# How a Two-Helix Minibinder Meets a GlcG/HbpS Family Protein

The target is a GlcG/HbpS family heme-binding protein from Bacillales.

Target sequence: MLTLEAAKHMAEVGLNKARQMGIRIAISIVDDGGHLLVLNRMERTRIASVEISKNKAWTSISMQQPTANLTQSAQPGGPAFGINTTHEGRLVILAGGIPLKIGDHFVGGVGVSGGSAAQDIEIATAAVQAFESMVAGMSNGANVNARIGSYRY

Starting binder, a minibinder of 68 residues: DRERRRELEREIIEKFRMLVGSARYLARVAREVAEDGSPESREKLEDARGAFALFARLFVRAVEEYLQ

Modelled complex:
């Protein structure tokens, strides 16, 4: 399960990345139900980025894929054209949303808004990498404990 | 009460397991950097160090909560 503490750490990593890049963003992290865990807005970030970051996080877990994938398929003539008119505009096709996985299980999503598409992806990716490092640590802890006479599951 | 104290003890043990796991992972990544030294391996090391630092804080908080 994605914890608040893990989500807060992810958000801080994303904020640090944005500071290094010299841009202002909003970052949102949702759980596997799409419920908001963390929302951080850097000072002076355009207010629209707040809702957009939440919608990117929600869309990524809801569609079980990066929102950048939807951008391509939702172009005029594409098989998903018009998908962003569903869910009262909550389902967005803007890059910068990435789902979070442990193994084959989707456990949440992160969304970044405020920079270019590439910048938002880069920041969201840094947050995902921080999450992956936490997951790797948990797996190694389970292996240590399994050595004491119980199997990993 | 006794049930609450038992729950806090279980929390300490869980956080300790996470901390040990993160230390093992950090050591593994450190060896990768020593062998490879690539920018990718060094970025991975920084992420592993951040995860370790987080789990250390969570472990300390669990102990502090128990002692209240």
């Amino acid at each position: 399960m994605l914890t608040l503490e893990a989500a807060k750490h992810m958000a801080e990593v994303g904020l640090n990345k944005a500071r290094q890049m010299g841009i202002r963003i909003a970052i949102s992290i949702v759980d596997d139900g799409g419920h908001l865990l963390v929302l951080n807005r850097m000072e002076r970030t355009r207010i629209a980025s707040v809702e957009i970051s939440k919608n990117k996080a929600w869309t990524s877990i809801s569609m079980q894929q990066p929102t950048a994938n939807l951008t391509q398929s939702a172009q005029p003539g594409g098989p998903a054209f018009g998908i962003n008119t569903t869910h009262e505009g909550r389902l967005v096709i803007l890059a910068g949303g990435i789902p979070l996985k442990i193994g084959d299980h989707f456990v949440g999503g992160v969304g970044v808004s405020g920079g270019s598409a590439a910048q938002d992806i880069e920041i969201a990716t840094a947050a995902v990498q921080a999450f992956e490092s936490m997951v790797a640590g948990m797996s190694n802890g389970a292996n240590v404990n399994a050595r004491i006479g119980s199997y990993r599951y | 009460d006794r049930e609450r104290r038992r729950e806090l003890e279980r929390e300490i043990i869980e956080k300790f397991r996470m901390l040990v796991g993160s230390a093992r992972y950090l050591a593994r990544v450190a060896r990768e950097v020593a062998e490879d030294g690539s920018p990718e391996s060094r970025e991975k090391l920084e992420d592993a160090r951040g995860a370790f630092a987080l789990f250390a804080r969570l472990f300390v908080r669990a102990v502090e909560e128990y002692l209240q």

Everything here is computed, not measured: a structure prediction model modelled each complex, and its score for the interface decides whether an edit is said to help or hurt binding.

## Helix 1 beside the target's M138

The first candidate carries M18F. Position 18 is on the binder's helix 1, where the starting methionine makes only a faint contact with the target's G137. The candidate ranks far better than the start and becomes the current lead, so F18 is carried forward. In the new model, F18 lies against the target's M138. A likely reason is that the broad aromatic ring offers more greasy surface to that methionine than the original side chain did.

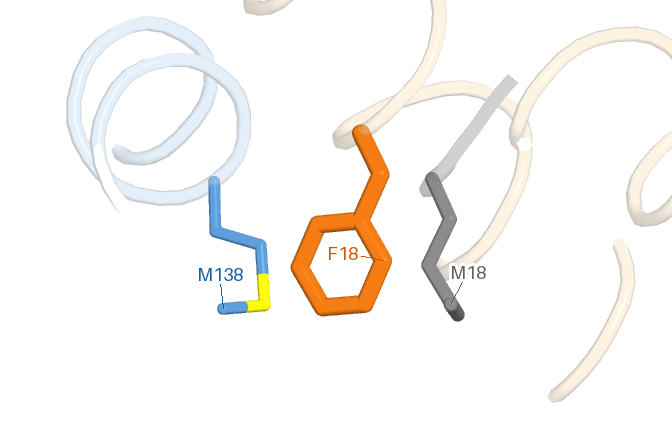
M18F on the binder, with the old side chain in gray, the new one in orange and the target's M138 in blue. Only one of the repeated predictions is pictured each time, with dashes for its possible hydrogen bonds; the text follows the consensus of the predictions, so the two can differ.

## Helix 2 along Q129 and S133

The next candidate moves to helix 2 with A48I. In the current lead, A48 is a small side chain that just grazes the target's S133. The edit is predicted to be very harmful, and the lead stays as it was. The model no longer settles on a trustworthy arrangement of the two proteins, so there are no new contacts to read. Isoleucine is much bulkier than alanine, and there may be little room for it here.

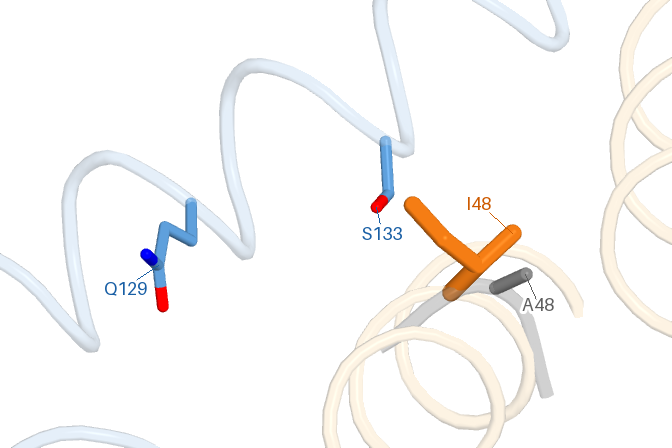
A48I laid onto the earlier design's pose, with the target's Q129 and S133.

One position earlier on the same helix, D47Y replaces an aspartate that rests against the target's Q129. Computed binding goes down sharply, and D47 stays. The pose is again too uncertain to give contacts for Y47. Tyrosine is larger than aspartate and lacks its negative charge, and either difference could matter beside a polar glutamine.

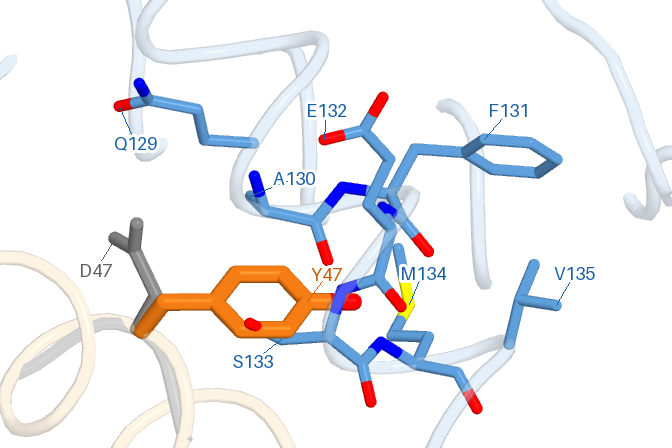
D47Y laid onto the earlier design's pose, with the target's residues from Q129 to V135.

## Position 18, then both helices together

F18G returns to helix 1 and the phenylalanine that covers the target's M138. This candidate ranks worse than the lead, though the drop is not among the large ones, and F18 is kept. G18 has only a slight contact with the target's G137. Glycine has no side chain to cover M138, which probably accounts for the loss.

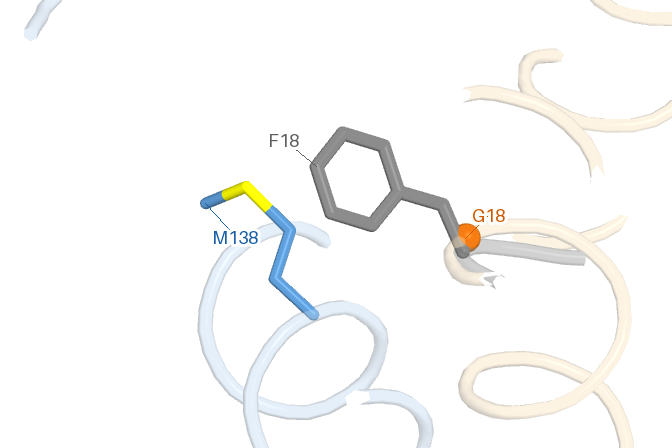
F18G on the binder, with the target's M138.

The following candidate combines I13A/Y25F/K44Q/L58F. On helix 1, I13 lies against the target's I148, and Y25 against its S133 and A136. On helix 2, K44 has no lasting contact with the target, while L58 rests on its E5. Together the four edits are strongly disfavored by the calculation, and none is carried forward. No reliable pose remains, and because the edits came as a set, the loss can't be pinned on any one of them. Y25F removes a hydroxyl and L58F adds bulk, so there is more than one plausible culprit.

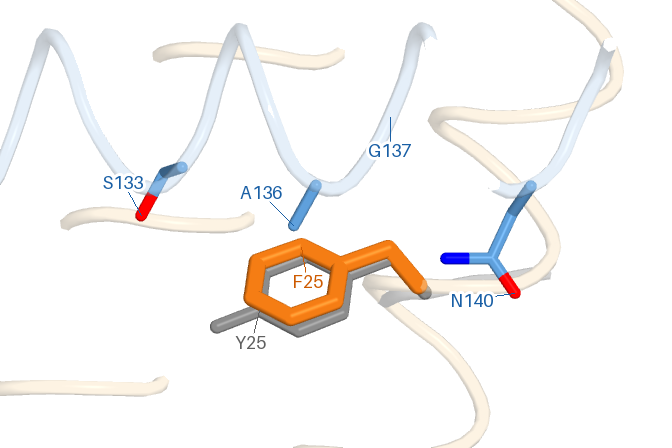
Y25F, one of the four edits, laid onto the earlier design's pose, with the target's S133, A136, G137 and N140.

A48Q revisits the alanine that grazes the target's S133, this time with a long polar side chain. It is predicted to destabilize the complex severely, so A48 remains. The modelled interface is lost, as it was with isoleucine. Since a greasy and a polar replacement both fail, size looks like a better explanation than polarity.

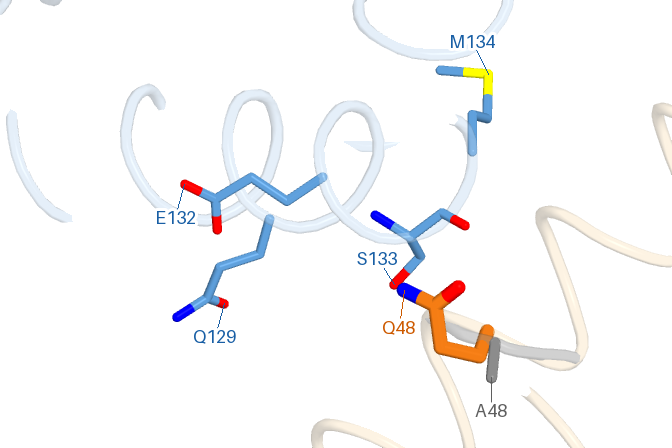
A48Q laid onto the earlier design's pose, with the target's Q129, E132, S133 and M134.

I12M changes a helix 1 residue that has no lasting contact with the target. The candidate nevertheless ranks far worse, and I12 is retained. The model finds no dependable pose, and the contacts don't explain why. An effect on the binder's own packing is possible, but nothing here shows it.

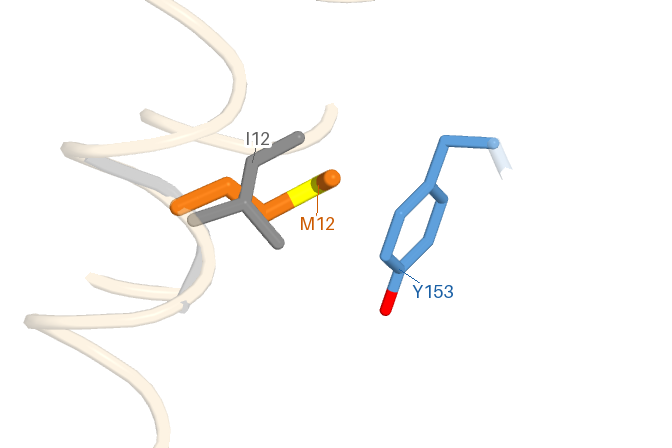
I12M laid onto the earlier design's pose, with the target's Y153.

Next comes E9R/R17L/F18V/L58M. E9 has no lasting contact with the target; R17 lies along its G141, A142 and N145; F18 covers its M138; and L58 rests on its E5. Computed binding falls steeply, and the lead is unchanged. With the pose lost, the share of each edit is unknown. Still, R17L gives up a positive charge and F18V trades an aromatic ring for a smaller side chain, so both could contribute.

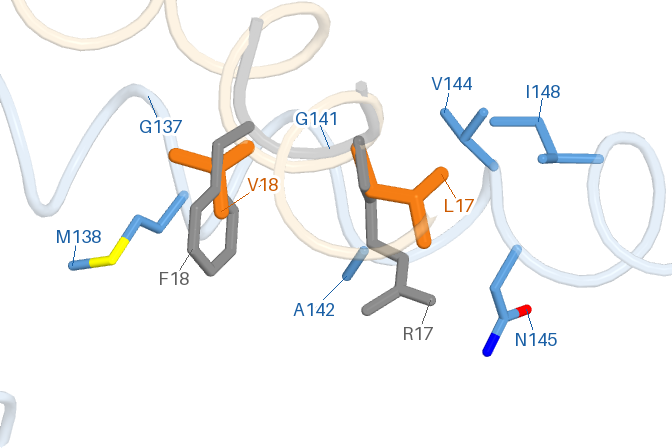
R17L and F18V laid onto the earlier design's pose, with the target's G137, M138, G141, A142, V144, N145 and I148.

D47A tests the aspartate beside the target's Q129 with a small, uncharged replacement. It is predicted to be very harmful, and D47 stays in the lead. There is no trustworthy pose to compare. Tyrosine and alanine differ greatly in size but both lack the acid's charge, so the missing charge is a reasonable suspect.

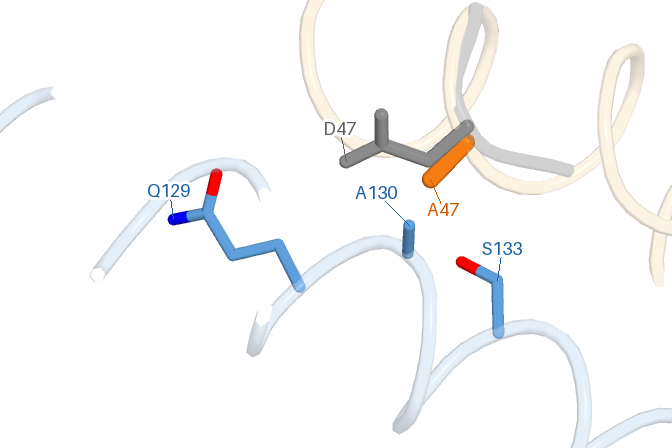
D47A laid onto the earlier design's pose, with the target's Q129, A130 and S133.

## Helix 1 beside the target's I148

I13P changes the helix 1 isoleucine that lies against the target's I148. This candidate ranks better than the lead and replaces it, so P13 is carried forward along with F18. Oddly, P13 has no lasting contact with the target, which means a contact is lost while the prediction improves. The contacts don't explain the gain, and proline is usually a poor fit inside a helix, so this result deserves some caution.

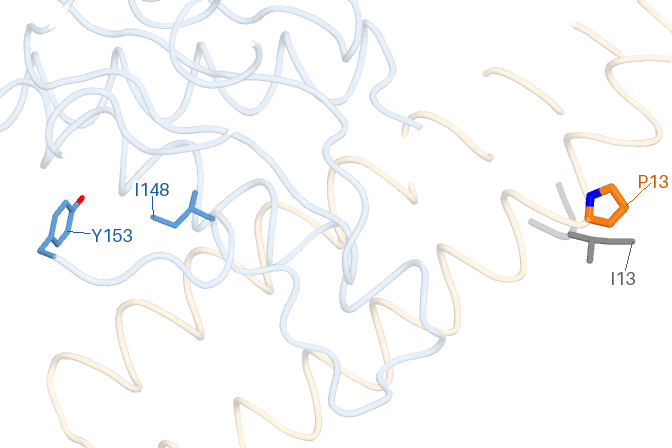
I13P on the binder, with the target's I148 and Y153.

## Helix 2 from Q129 to M134

D47A is now tried again, on the lead that contains P13. Here D47 makes only light contact with the target's Q129, A130 and S133. The edit is again strongly disfavored by the calculation, and D47 is kept. No reliable pose emerges for A47. The repeat suggests that the change at position 13 does not make up for losing the acid.

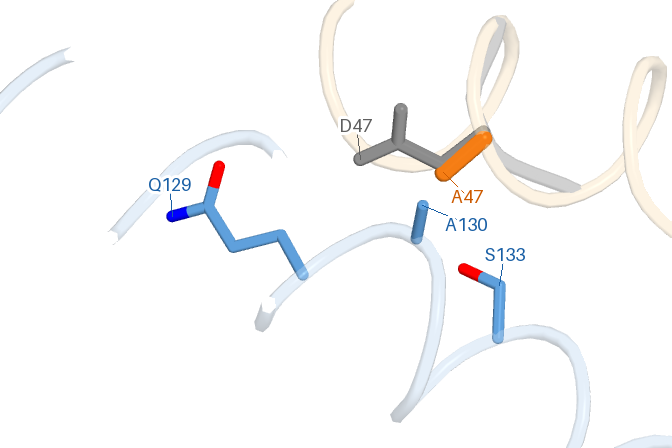
D47A laid onto the pose of the lead that contains P13, with the target's Q129, A130 and S133.

The next candidate places D47A alongside three other helix 2 edits, as D47A/L54F/F55Y/F59H. D47 has the same light contacts as before; L54 lies against the target's H9 and M134; F55 against its M134 and M138; and F59 has no lasting contact. The set is predicted to stabilize the complex, and all four edits join the lead. A47 now rests on the target's Q129. F54 reaches E5 and A6 as well as H9 and M134, while Y55 stays against M134 and adds a hydrogen bond to its backbone. H59, like F59, has no lasting contact. The larger ring at 54 and the hydroxyl at 55 may outweigh the cost of D47A, which fails alone, but the edits were not separated.

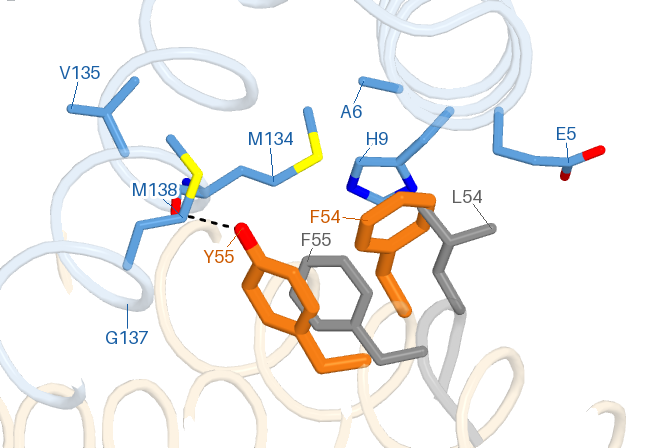
L54F and F55Y on the binder, with the target's E5, A6, H9, M134, V135, G137 and M138.

## Arginines near N140 and E5

F18L/V20I/R24Q/R61F spans both helices. F18 covers the target's M138, V20 lies against its V144, R24 hydrogen-bonds to the backbone of N140 and to N143, and R61 forms a salt bridge with E5. The candidate ranks far worse, and none of the edits is kept. L18 and I20 hold on to their contacts with M138 and V144. Q24, however, only brushes N140, V144 and R147, and F61 has no lasting contact. The lost hydrogen bonds and salt bridge are the likeliest reasons, though the set doesn't show which matters more.

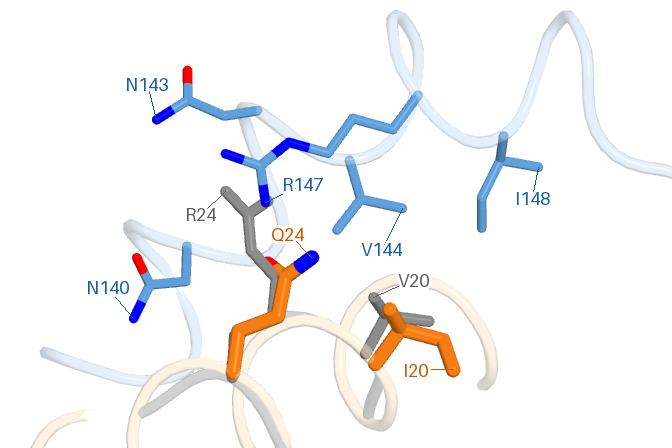
V20I and R24Q on the binder, with the target's N140, N143, V144, R147 and I148.

## Smaller contacts on both helices

E43A shortens a helix 2 glutamate that lightly touches the target's Q129. Computed binding drops a long way, and E43 stays. The model gives no dependable pose. With D47 already replaced, this edit removes another acidic group near Q129, which may matter, although so light a contact hardly accounts for so large a fall.

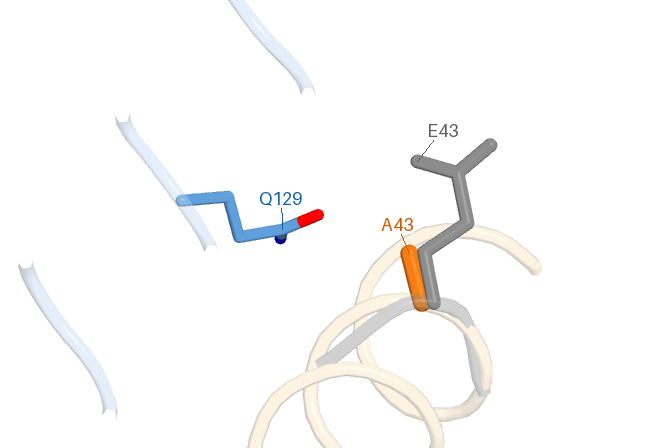
E43A laid onto the earlier design's pose, with the target's Q129.

R28Q changes a helix 1 arginine that hydrogen-bonds to the target's N140. The edit is predicted to be roughly neutral, and the lead keeps R28. Q28 makes only a slight contact with N140. The arginine's hydrogen bond therefore seems to add little to the prediction, perhaps because glutamine is polar too and suits the same surroundings.

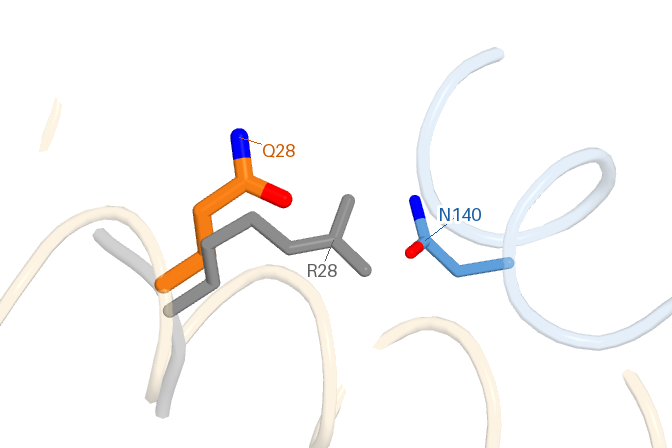
R28Q on the binder, with the target's N140.

A48V puts a modestly larger, branched side chain where alanine grazes the target's S133. It is predicted to be very damaging, and A48 stays. The pose is lost once more. Valine is smaller than isoleucine or glutamine but still larger than alanine, which fits the idea of a tight spot.

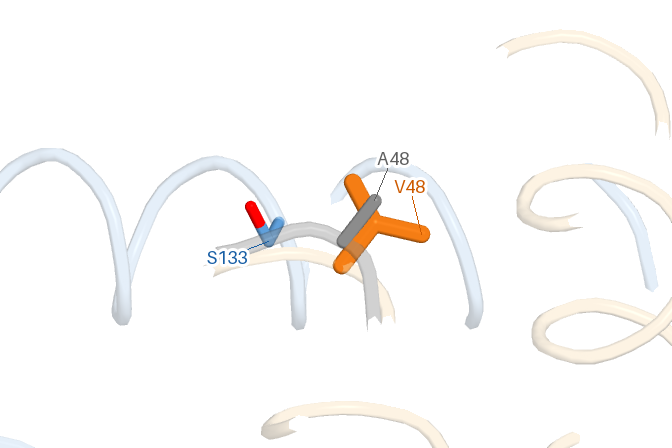
A48V laid onto the earlier design's pose, with the target's S133.

The best design overall is therefore the lead carrying I13P, M18F, D47A, L54F, F55Y and F59H. It ranks far better than the starting binder, and its modelled interface is a confident one.

Best design: DRERRRELEREIPEKFRFLVGSARYLARVAREVAEDGSPESREKLEAARGAFAFYARLHVRAVEEYLQ

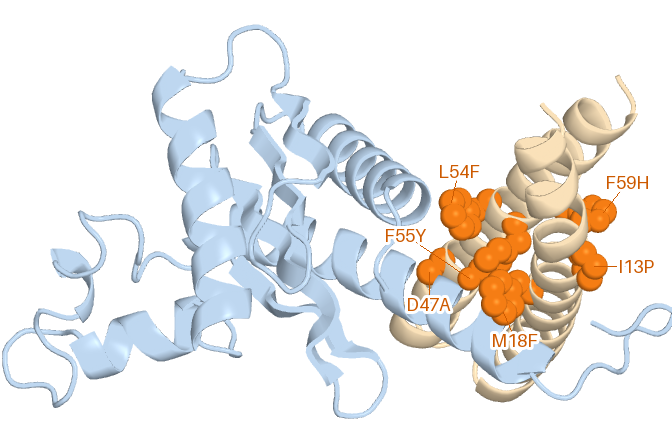
The whole complex, with the target in pale blue, the binder in pale orange and the side chains that differ from the start as orange spheres.

## What this target wants from a binder

The predictions favor two binder helices lying across the target's helical stretch from Q129 to G141, with helix 2 also reaching E5, A6 and H9, and helix 1 reaching the loop at N143 and V144.

On helix 1, position 18 wants a large aromatic side chain over the target's M138: phenylalanine outranks both methionine and glycine, while valine and leucine were tried only in losing sets. V20 suits the greasy V144. Arginine looks valuable at 24 for its hydrogen bonds near N140 and N143, though R24Q was never tested alone. Position 28 is more forgiving, accepting arginine or glutamine. Proline is favored over isoleucine at 13 for reasons the contacts don't reveal, and I12 is best left alone.

On helix 2, position 48 should stay alanine, since valine, isoleucine and glutamine all fail. Phenylalanine at 54 and tyrosine at 55 make a promising pair over H9 and M134, but their benefit is known only as part of a set. Aspartate at 47 should not be swapped for alanine by itself; that edit succeeds only in company with changes at 54, 55 and 59. E43 is worth keeping, and R61 probably is too, for its salt bridge with E5.

What to avoid, then, is extra bulk beside S133, an uncovered M138, and the casual removal of charged side chains near Q129, N140 and E5. Edits far from any contact also need care, because I12M shows that a residue with no lasting hold on the target can still matter to the prediction.